Client: The target is preprotein translocase subunit SecB from the Chryseobacterium group: MKKIDVNKFDADKLHFLSFKTIEENVSVPEFFNENLINEFDTTNKVDIAFNIEQKLIRAQFDIEVATISANEKEAKTNLKFVFIFKCDNMEELAKAQQKDAAEIDANLGFAVSAISHSTARGILLVKLSDNVFSDFILPIVKPKLPE

The starting minibinder is: QPRYPLIKAENPEELVRKLEEAVGDDGAFPFPFAFKLPGIENPRLKAEIKQRQTRDGKITAEVSFSVSDEPVEI

Here is the predicted structure of the unmutated complex.
Amino acid sequence: MKKIDVNKFDADKLHFLSFKTIEENVSVPEFFNENLINEFDTTNKVDIAFNIEQKLIRAQFDIEVATISANEKEAKTNLKFVFIFKCDNMEELAKAQQKDAAEIDANLGFAVSAISHSTARGILLVKLSDNVFSDFILPIVKPKLPE
Amino acid sequence: QPRYPLIKAENPEELVRKLEEAVGDDGAFPFPFAFKLPGIENPRLKAEIKQRQTRDGKITAEVSFSVSDEPVEI
Repeated sequence: MKKIDVNKFDADKLHFLSFKTIEENVSVPEFFNENLINEFDTTNKVDIAFNIEQKLIRAQFDIEVATISANEKEAKTNLKFVFIFKCDNMEELAKAQQKDAAEIDANLGFAVSAISHSTARGILLVKLSDNVFSDFILPIVKPKLPE
Repeated sequence: QPRYPLIKAENPEELVRKLEEAVGDDGAFPFPFAFKLPGIENPRLKAEIKQRQTRDGKITAEVSFSVSDEPVEI
């Protein structure tokens, strides 16, 4: 016996409108030996803002990577990416049951997050390929799924 | 498609606590969760993910969240 699930998320109604790099910096010390790199420390600040009336979603990724090495000073890079999405049926996926309340559908949140994170990984692979961060890959983040 | 449980909270601090519990210590991210938060019309969810990656591919992670309705130009 099949249970009928009503899932209003429709990938055909989610549109990736724009991508922009709003910051890109690389700082490498003068006598830095990349062969001495042992580890990378990454801080990824993710900021996802929903505007339900306009049906827009803004995801900003602020990514800082620092080397951990046997050098006297470490190399650092900082990139900021902005992703804009539109969801045609936002009103079905972001319902307010009472005034001033919002409820965001999990499939929408997951899709925006996964698309943005995977895209950022690809952009970093290209942008960092010719510097001391060439071996850095933005780690895969395992989503926590309900049982 | 997987179904994600709705995380209900009365205020941003409770939502943050519940999100951190759902992610756990293994650093699972990004947001696969539905959530509902009274008093917020246009939610804004922030996460900070700190990771260390060794050459042999070991990854450790710490994740923290915050929630607000502070506007941002889109």

Consultant: All structures and outcomes here are model predictions, so experiments might show different effects on binding.

Client: What do F29N, I40V and F65V do in the first round?

Consultant: Binder F29 touches target V141, the backbones of F29 and I40 hydrogen-bond to target K142 and A102 respectively, and F65 has no lasting contact. The variant outperforms the start in silico and becomes the parent sequence. Both bonds survive, and binder F31 gains target V46, which may help, though no change is isolated.

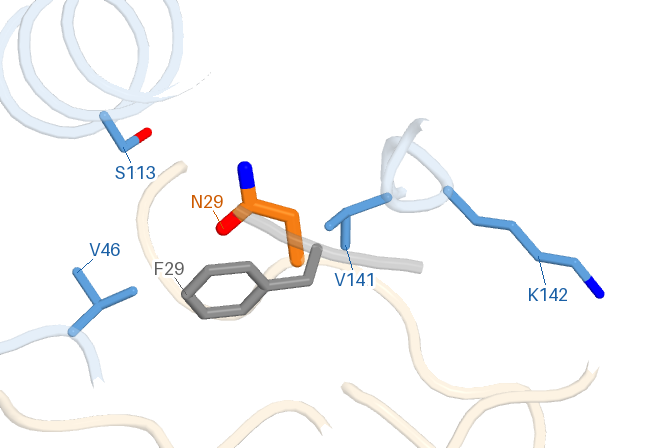
F29N beside target V46, S113, V141 and K142, with the old side chain gray, the new one orange and target residues blue. In every panel, a dashed line is a polar contact in that particular model; some don't hold up in repeat predictions, and the text doesn't count them.

Client: What about A34V, L37M and N42L?

Consultant: A34 grazes target I104 and A106, L37 pairs backbones with target A102, and N42 touches target F50 and bonds to I52. This set underperforms badly in silico, with no reliable placement on the target. Leucine cannot form side-chain hydrogen bonds, and valine may crowd position 34.

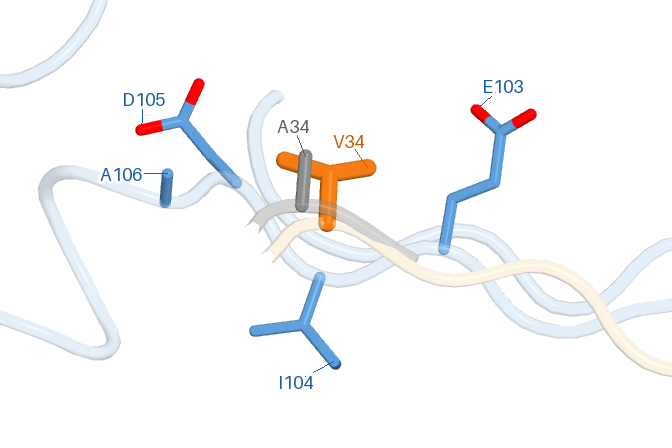
A34V with target E103, I104, D105 and A106.

Client: And K50E alone?

Consultant: K50, on the binder's second strand, rests against target T43. In silico, the change underperforms by a wide margin. E50 only brushes target T42 and T43. A negative charge may suit this acidic target strand poorly, but the contacts hardly explain so large a drop.

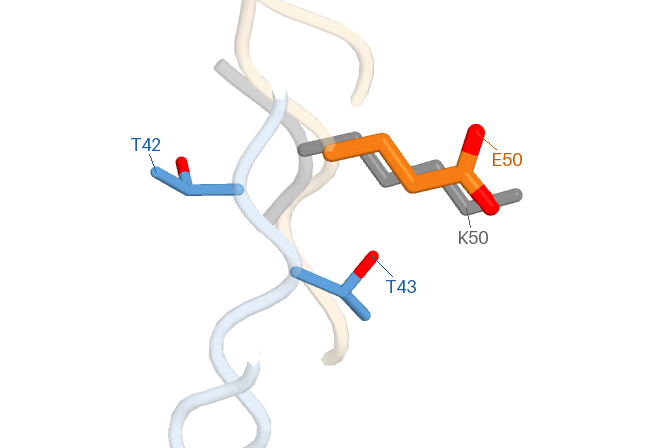
K50E with target T42 and T43.

Client: How does P32S fare?

Consultant: Loop residue P32 lies against target F110. Serine outperforms it in silico and is kept. The contact remains, and neighbouring binder F31 gains a backbone hydrogen bond to target F110. Removing proline's rigid ring probably lets the loop settle into that bond.

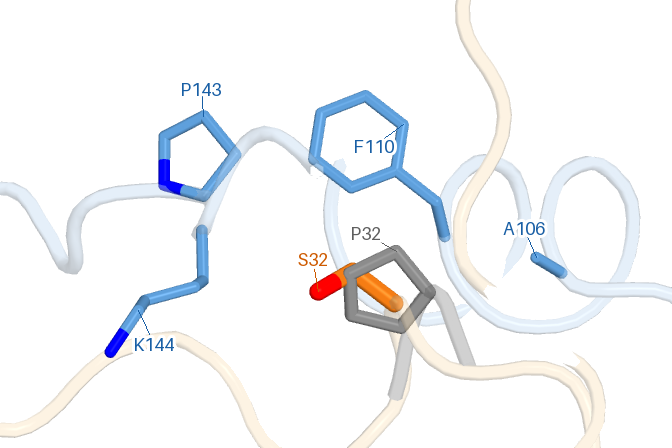
P32S with target A106, F110, P143 and K144.

Client: What happens with R52M and R55L?

Consultant: R52 forms salt bridges with target E39 and D41 and touches I68, while R55 bonds to the target backbone at I37 and N38. The pair heavily underperforms in silico and cannot be placed with confidence. Hydrophobic replacements cannot reproduce arginine's polar contacts, which probably loosens this end of the strand.

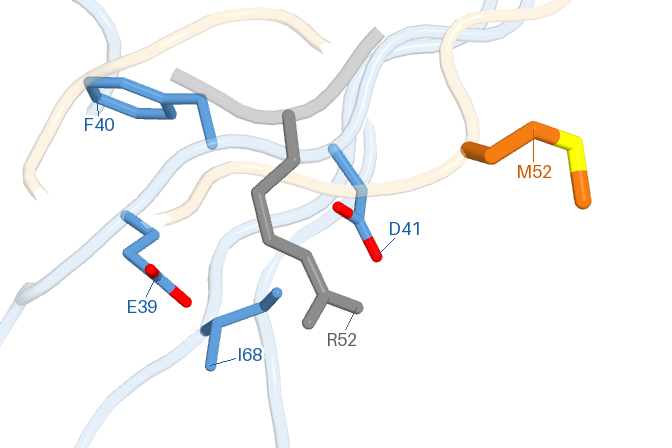
R52M laid onto the parent's pose, with target E39, F40, D41 and I68.

Client: And R44N, R55Y and E73A?

Consultant: R44 forms a salt bridge with target D47 and touches A49, R55 makes those backbone bonds, and E73 skims target R58. The result underperforms severely in silico, leaving the binding geometry uncertain. Losing either arginine could be responsible.

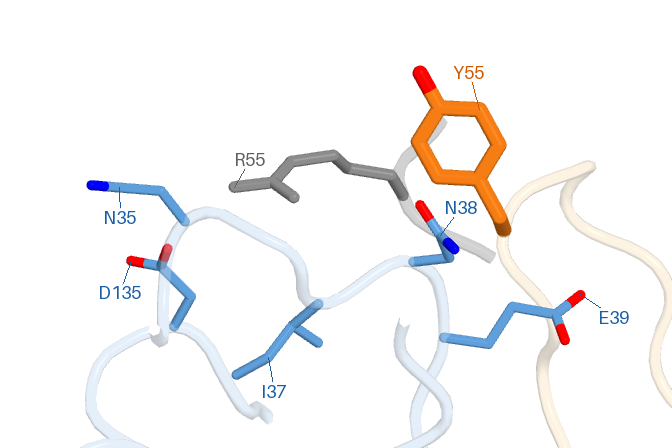
R55Y laid onto the parent's pose, with target N35, I37, N38, E39 and D135.

Client: What about P5M with R44M?

Consultant: P5 has no persistent contact, and R44 pairs with target D47. This round underperforms the parent sequence by a long way in silico. M5 stays free, while M44 touches target D47 and A49 without a salt bridge, suggesting that charge matters more than filling the space.

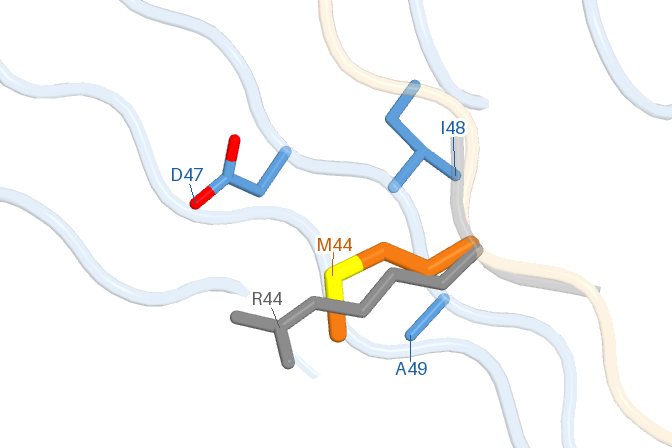
R44M with target D47, I48 and A49.

Client: How do R3V, A47L and Q51E do?

Consultant: R3 grazes target P146, and A47 pairs backbones with target V46. Q51 does likewise with target T42, touches P139 and bonds to the I140 backbone. Together they strongly underperform in silico. Strand pairing persists, but the I140 bond disappears, plausibly because glutamate lacks glutamine's hydrogen-bond donor. Leucine's bulk may also contribute.

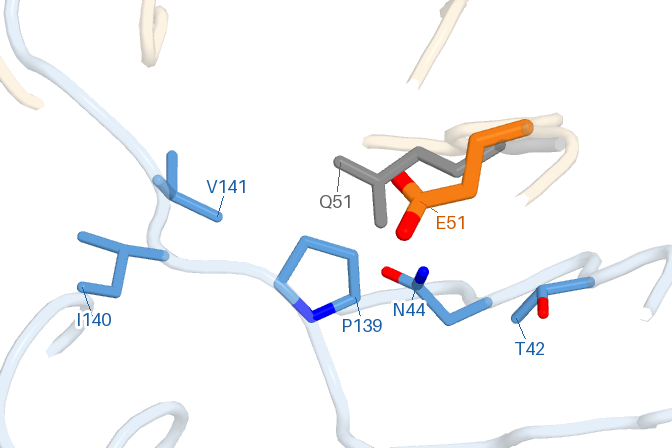
Q51E with target T42, N44, P139, I140 and V141.

Client: What of L6I, K46R and R52F?

Consultant: L6 touches target E103, K46 touches target D47, and R52 bridges target E39 and D41. In silico this variant underperforms drastically, and no dependable complex emerges. The first two changes are conservative, so the lost charge at 52 is the likeliest cause.

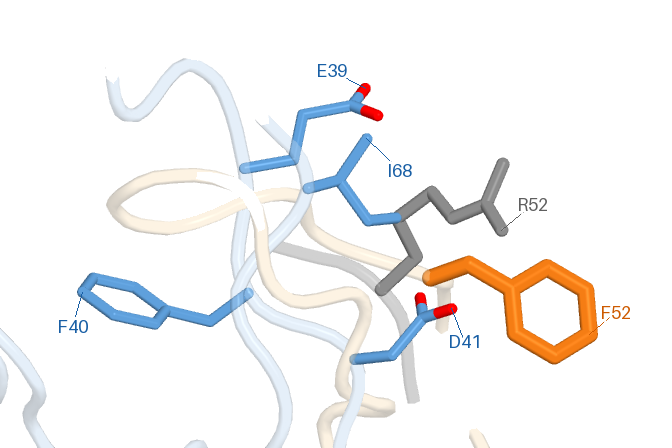
R52F laid onto the parent's pose, with target E39, F40, D41 and I68.

Client: And L37V, E41R and V72F?

Consultant: L37 pairs with target A102, E41 sits near like-charged target E53, and V72 contacts target R58. The combination underperforms in silico. F72 spreads across target A49, N51, L56, R58 and I84, but V37 loses its backbone bond and binder I74 loses target N51 and R58. These losses may outweigh the new aromatic contacts.

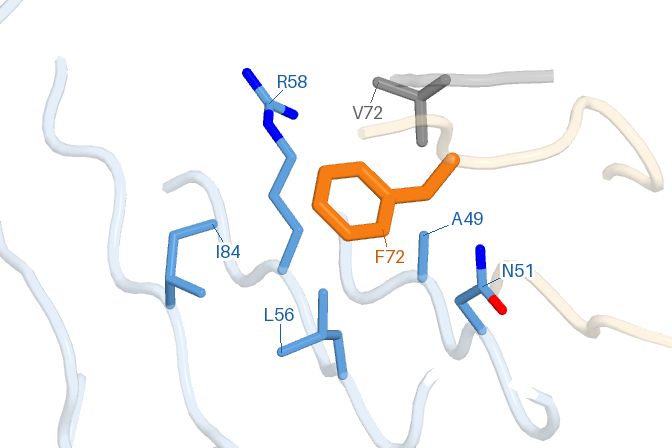
V72F with target A49, N51, L56, R58 and I84.

Client: What do R3E and S32P give?

Consultant: R3 lightly contacts target P146, and S32 meets target F110. They underperform the parent sequence in silico. E3 still grazes P146, but binder F31 loses its backbone bond to target F110, supporting the idea that proline constrains this loop. Bonds to target S113 and I140 also vanish.

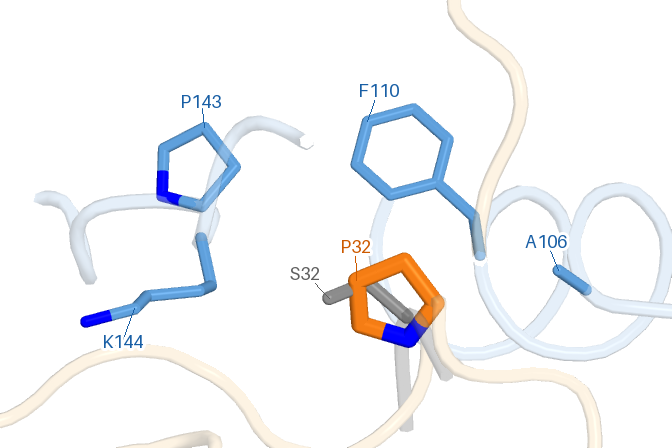
S32P with target A106, F110, P143 and K144.

Client: How about D26E, G27E and A34G?

Consultant: D26 has no stable contact, G27 brushes target V141 and K142, and A34 rests on target A106. This trio outperforms in silico and is carried forward. E26 forms a salt bridge with target K144, probably thanks to its longer reach, while E27 and G34 make only glancing contacts. The credit cannot be divided.

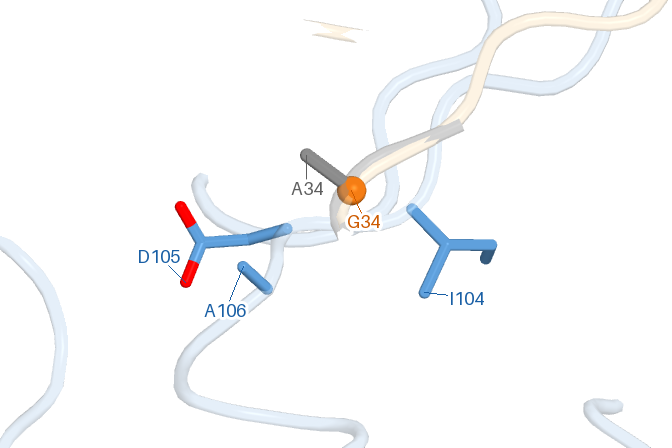
A34G with target I104, D105 and A106.

Client: And P2L, P38S and R52Y?

Consultant: P2 skims target P146, P38 skims target D100 and A101, and R52 holds its salt bridges. In silico, the variant underperforms. L2 loses contact, S38 changes little, and Y52 merely rests against target D41. Binder Q53 also loses its backbone bond to target F40, so arginine may help hold the strands together.

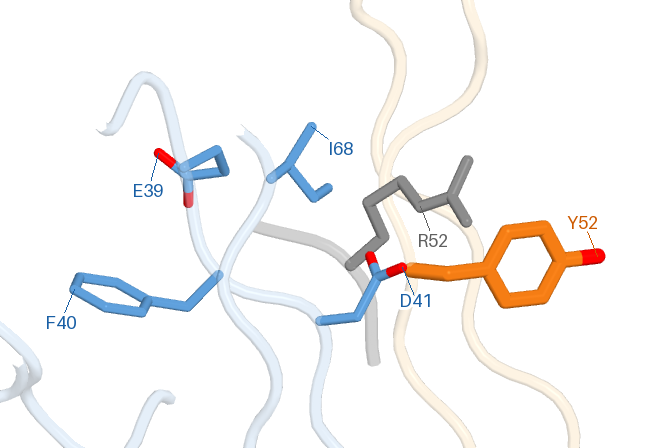
R52Y with target E39, F40, D41 and I68.

Client: What happens with Y4R and A28I?

Consultant: Both loop residues touch target K144, Y4 only faintly. The pair outperforms in silico, giving a new parent sequence. R4 lies along target A106, F110 and P146 and bonds to the K144 backbone. I28 covers target P143 and K144, and binder R3 pairs with target E147. Together they appear to grip the target's tail more fully.

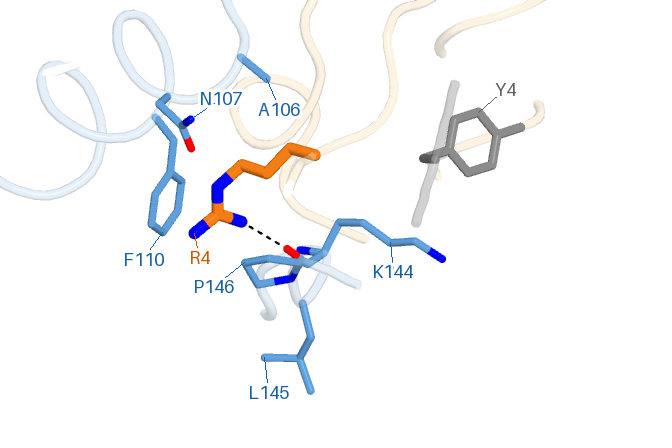
Y4R, with the old binder laid onto the new pose, beside target A106, N107, F110, K144, L145 and P146.

Client: What about P5I, N42S and P43R?

Consultant: P5 touches target K144, and N42 touches target N51 and bonds to I52. P43 pairs with target F50 and nestles among F50, A102 and I104. These changes underperform sharply in silico, without a trustworthy bound arrangement. Arginine probably fits that hydrophobic patch poorly, and serine may be too short to reach I52.

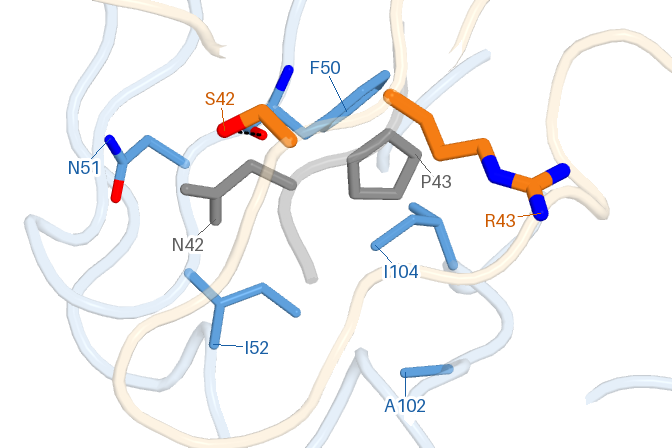
P43R and N42S with target F50, N51, I52, A102 and I104.

Client: How do F31W and K46E fare?

Consultant: F31 contacts target V46, I48 and S113 and bonds to F110, while K46 lies against target D47. The variant greatly underperforms in silico. W31 keeps those contacts and adds target G109, but E46 puts like charge beside D47, and binder residues 3 to 5 lose some tail contacts. Repulsion, bulk or both could explain it.

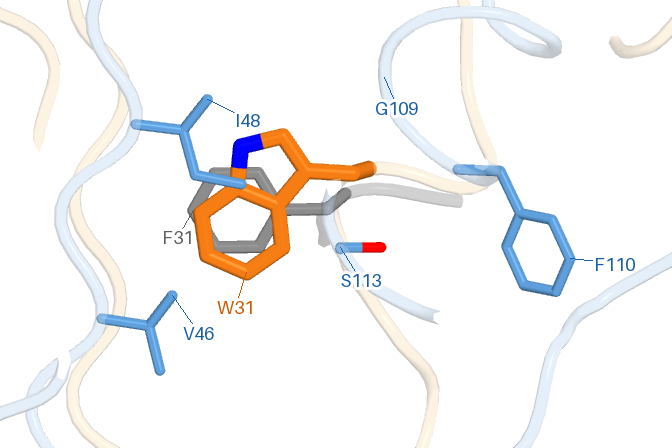
F31W with target V46, I48, G109, F110 and S113.

Client: And F35Y with L45Q?

Consultant: F35 touches and pairs backbones with target I104, and L45 pairs with target I48. In silico they underperform by a large margin. Those contacts persist, yet binder residues 2 to 4 lose some hold on the tail. The local contacts do not explain this, though added polarity may disturb hydrophobic packing.

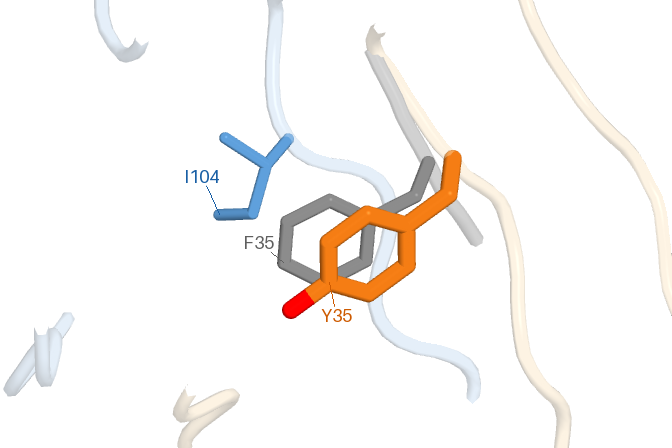
F35Y with target I104.

Client: Which design comes out best overall?

Consultant: The parent sequence from round fourteen, which far outperforms the start in silico and has a confidently predicted interface. It carries Y4R, D26E, G27E, A28I, F29N, P32S, A34G, I40V and F65V: QPRRPLIKAENPEELVRKLEEAVGDEEINPFSFGFKLPGVENPRLKAEIKQRQTRDGKITAEVSVSVSDEPVEI

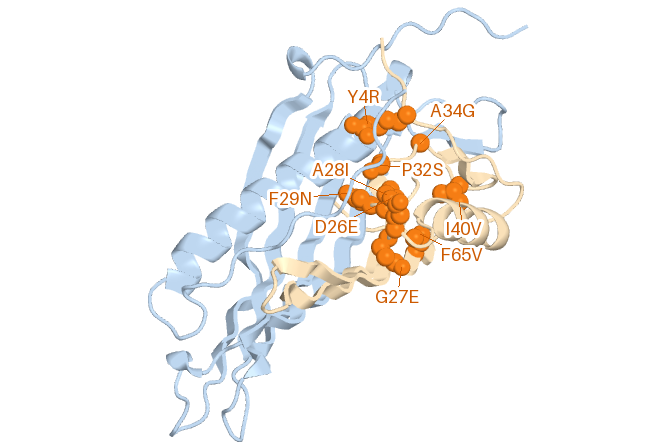
The final complex, with the target pale blue, the binder pale orange and side chains that differ from the start as orange spheres.

Client: So what does this target want from a binder?

Consultant: The predictions favor backbone pairing along two target edges: binder 43 to 53 against target F50 to F40, and binder 35 to 39 against target I104 to D100. Along the longer edge they favor binder R44 and K46 near target D47, K50 beside target T43, R52 facing target E39 and D41, and a donor such as Q51 for the target I140 backbone. Binder F31, F35 and P43 supply nonpolar contacts. Around target F110 and the tail, they favor serine over proline at binder 32, and R4 together with hydrophobic I28.

They disfavor acids at binder 46, 50 and 51, removing the arginines at 44, 52 and 55, and added polarity at 35, 43 and 45. Only P32S and K50E are tested alone, so the other preferences are inferences from combined changes.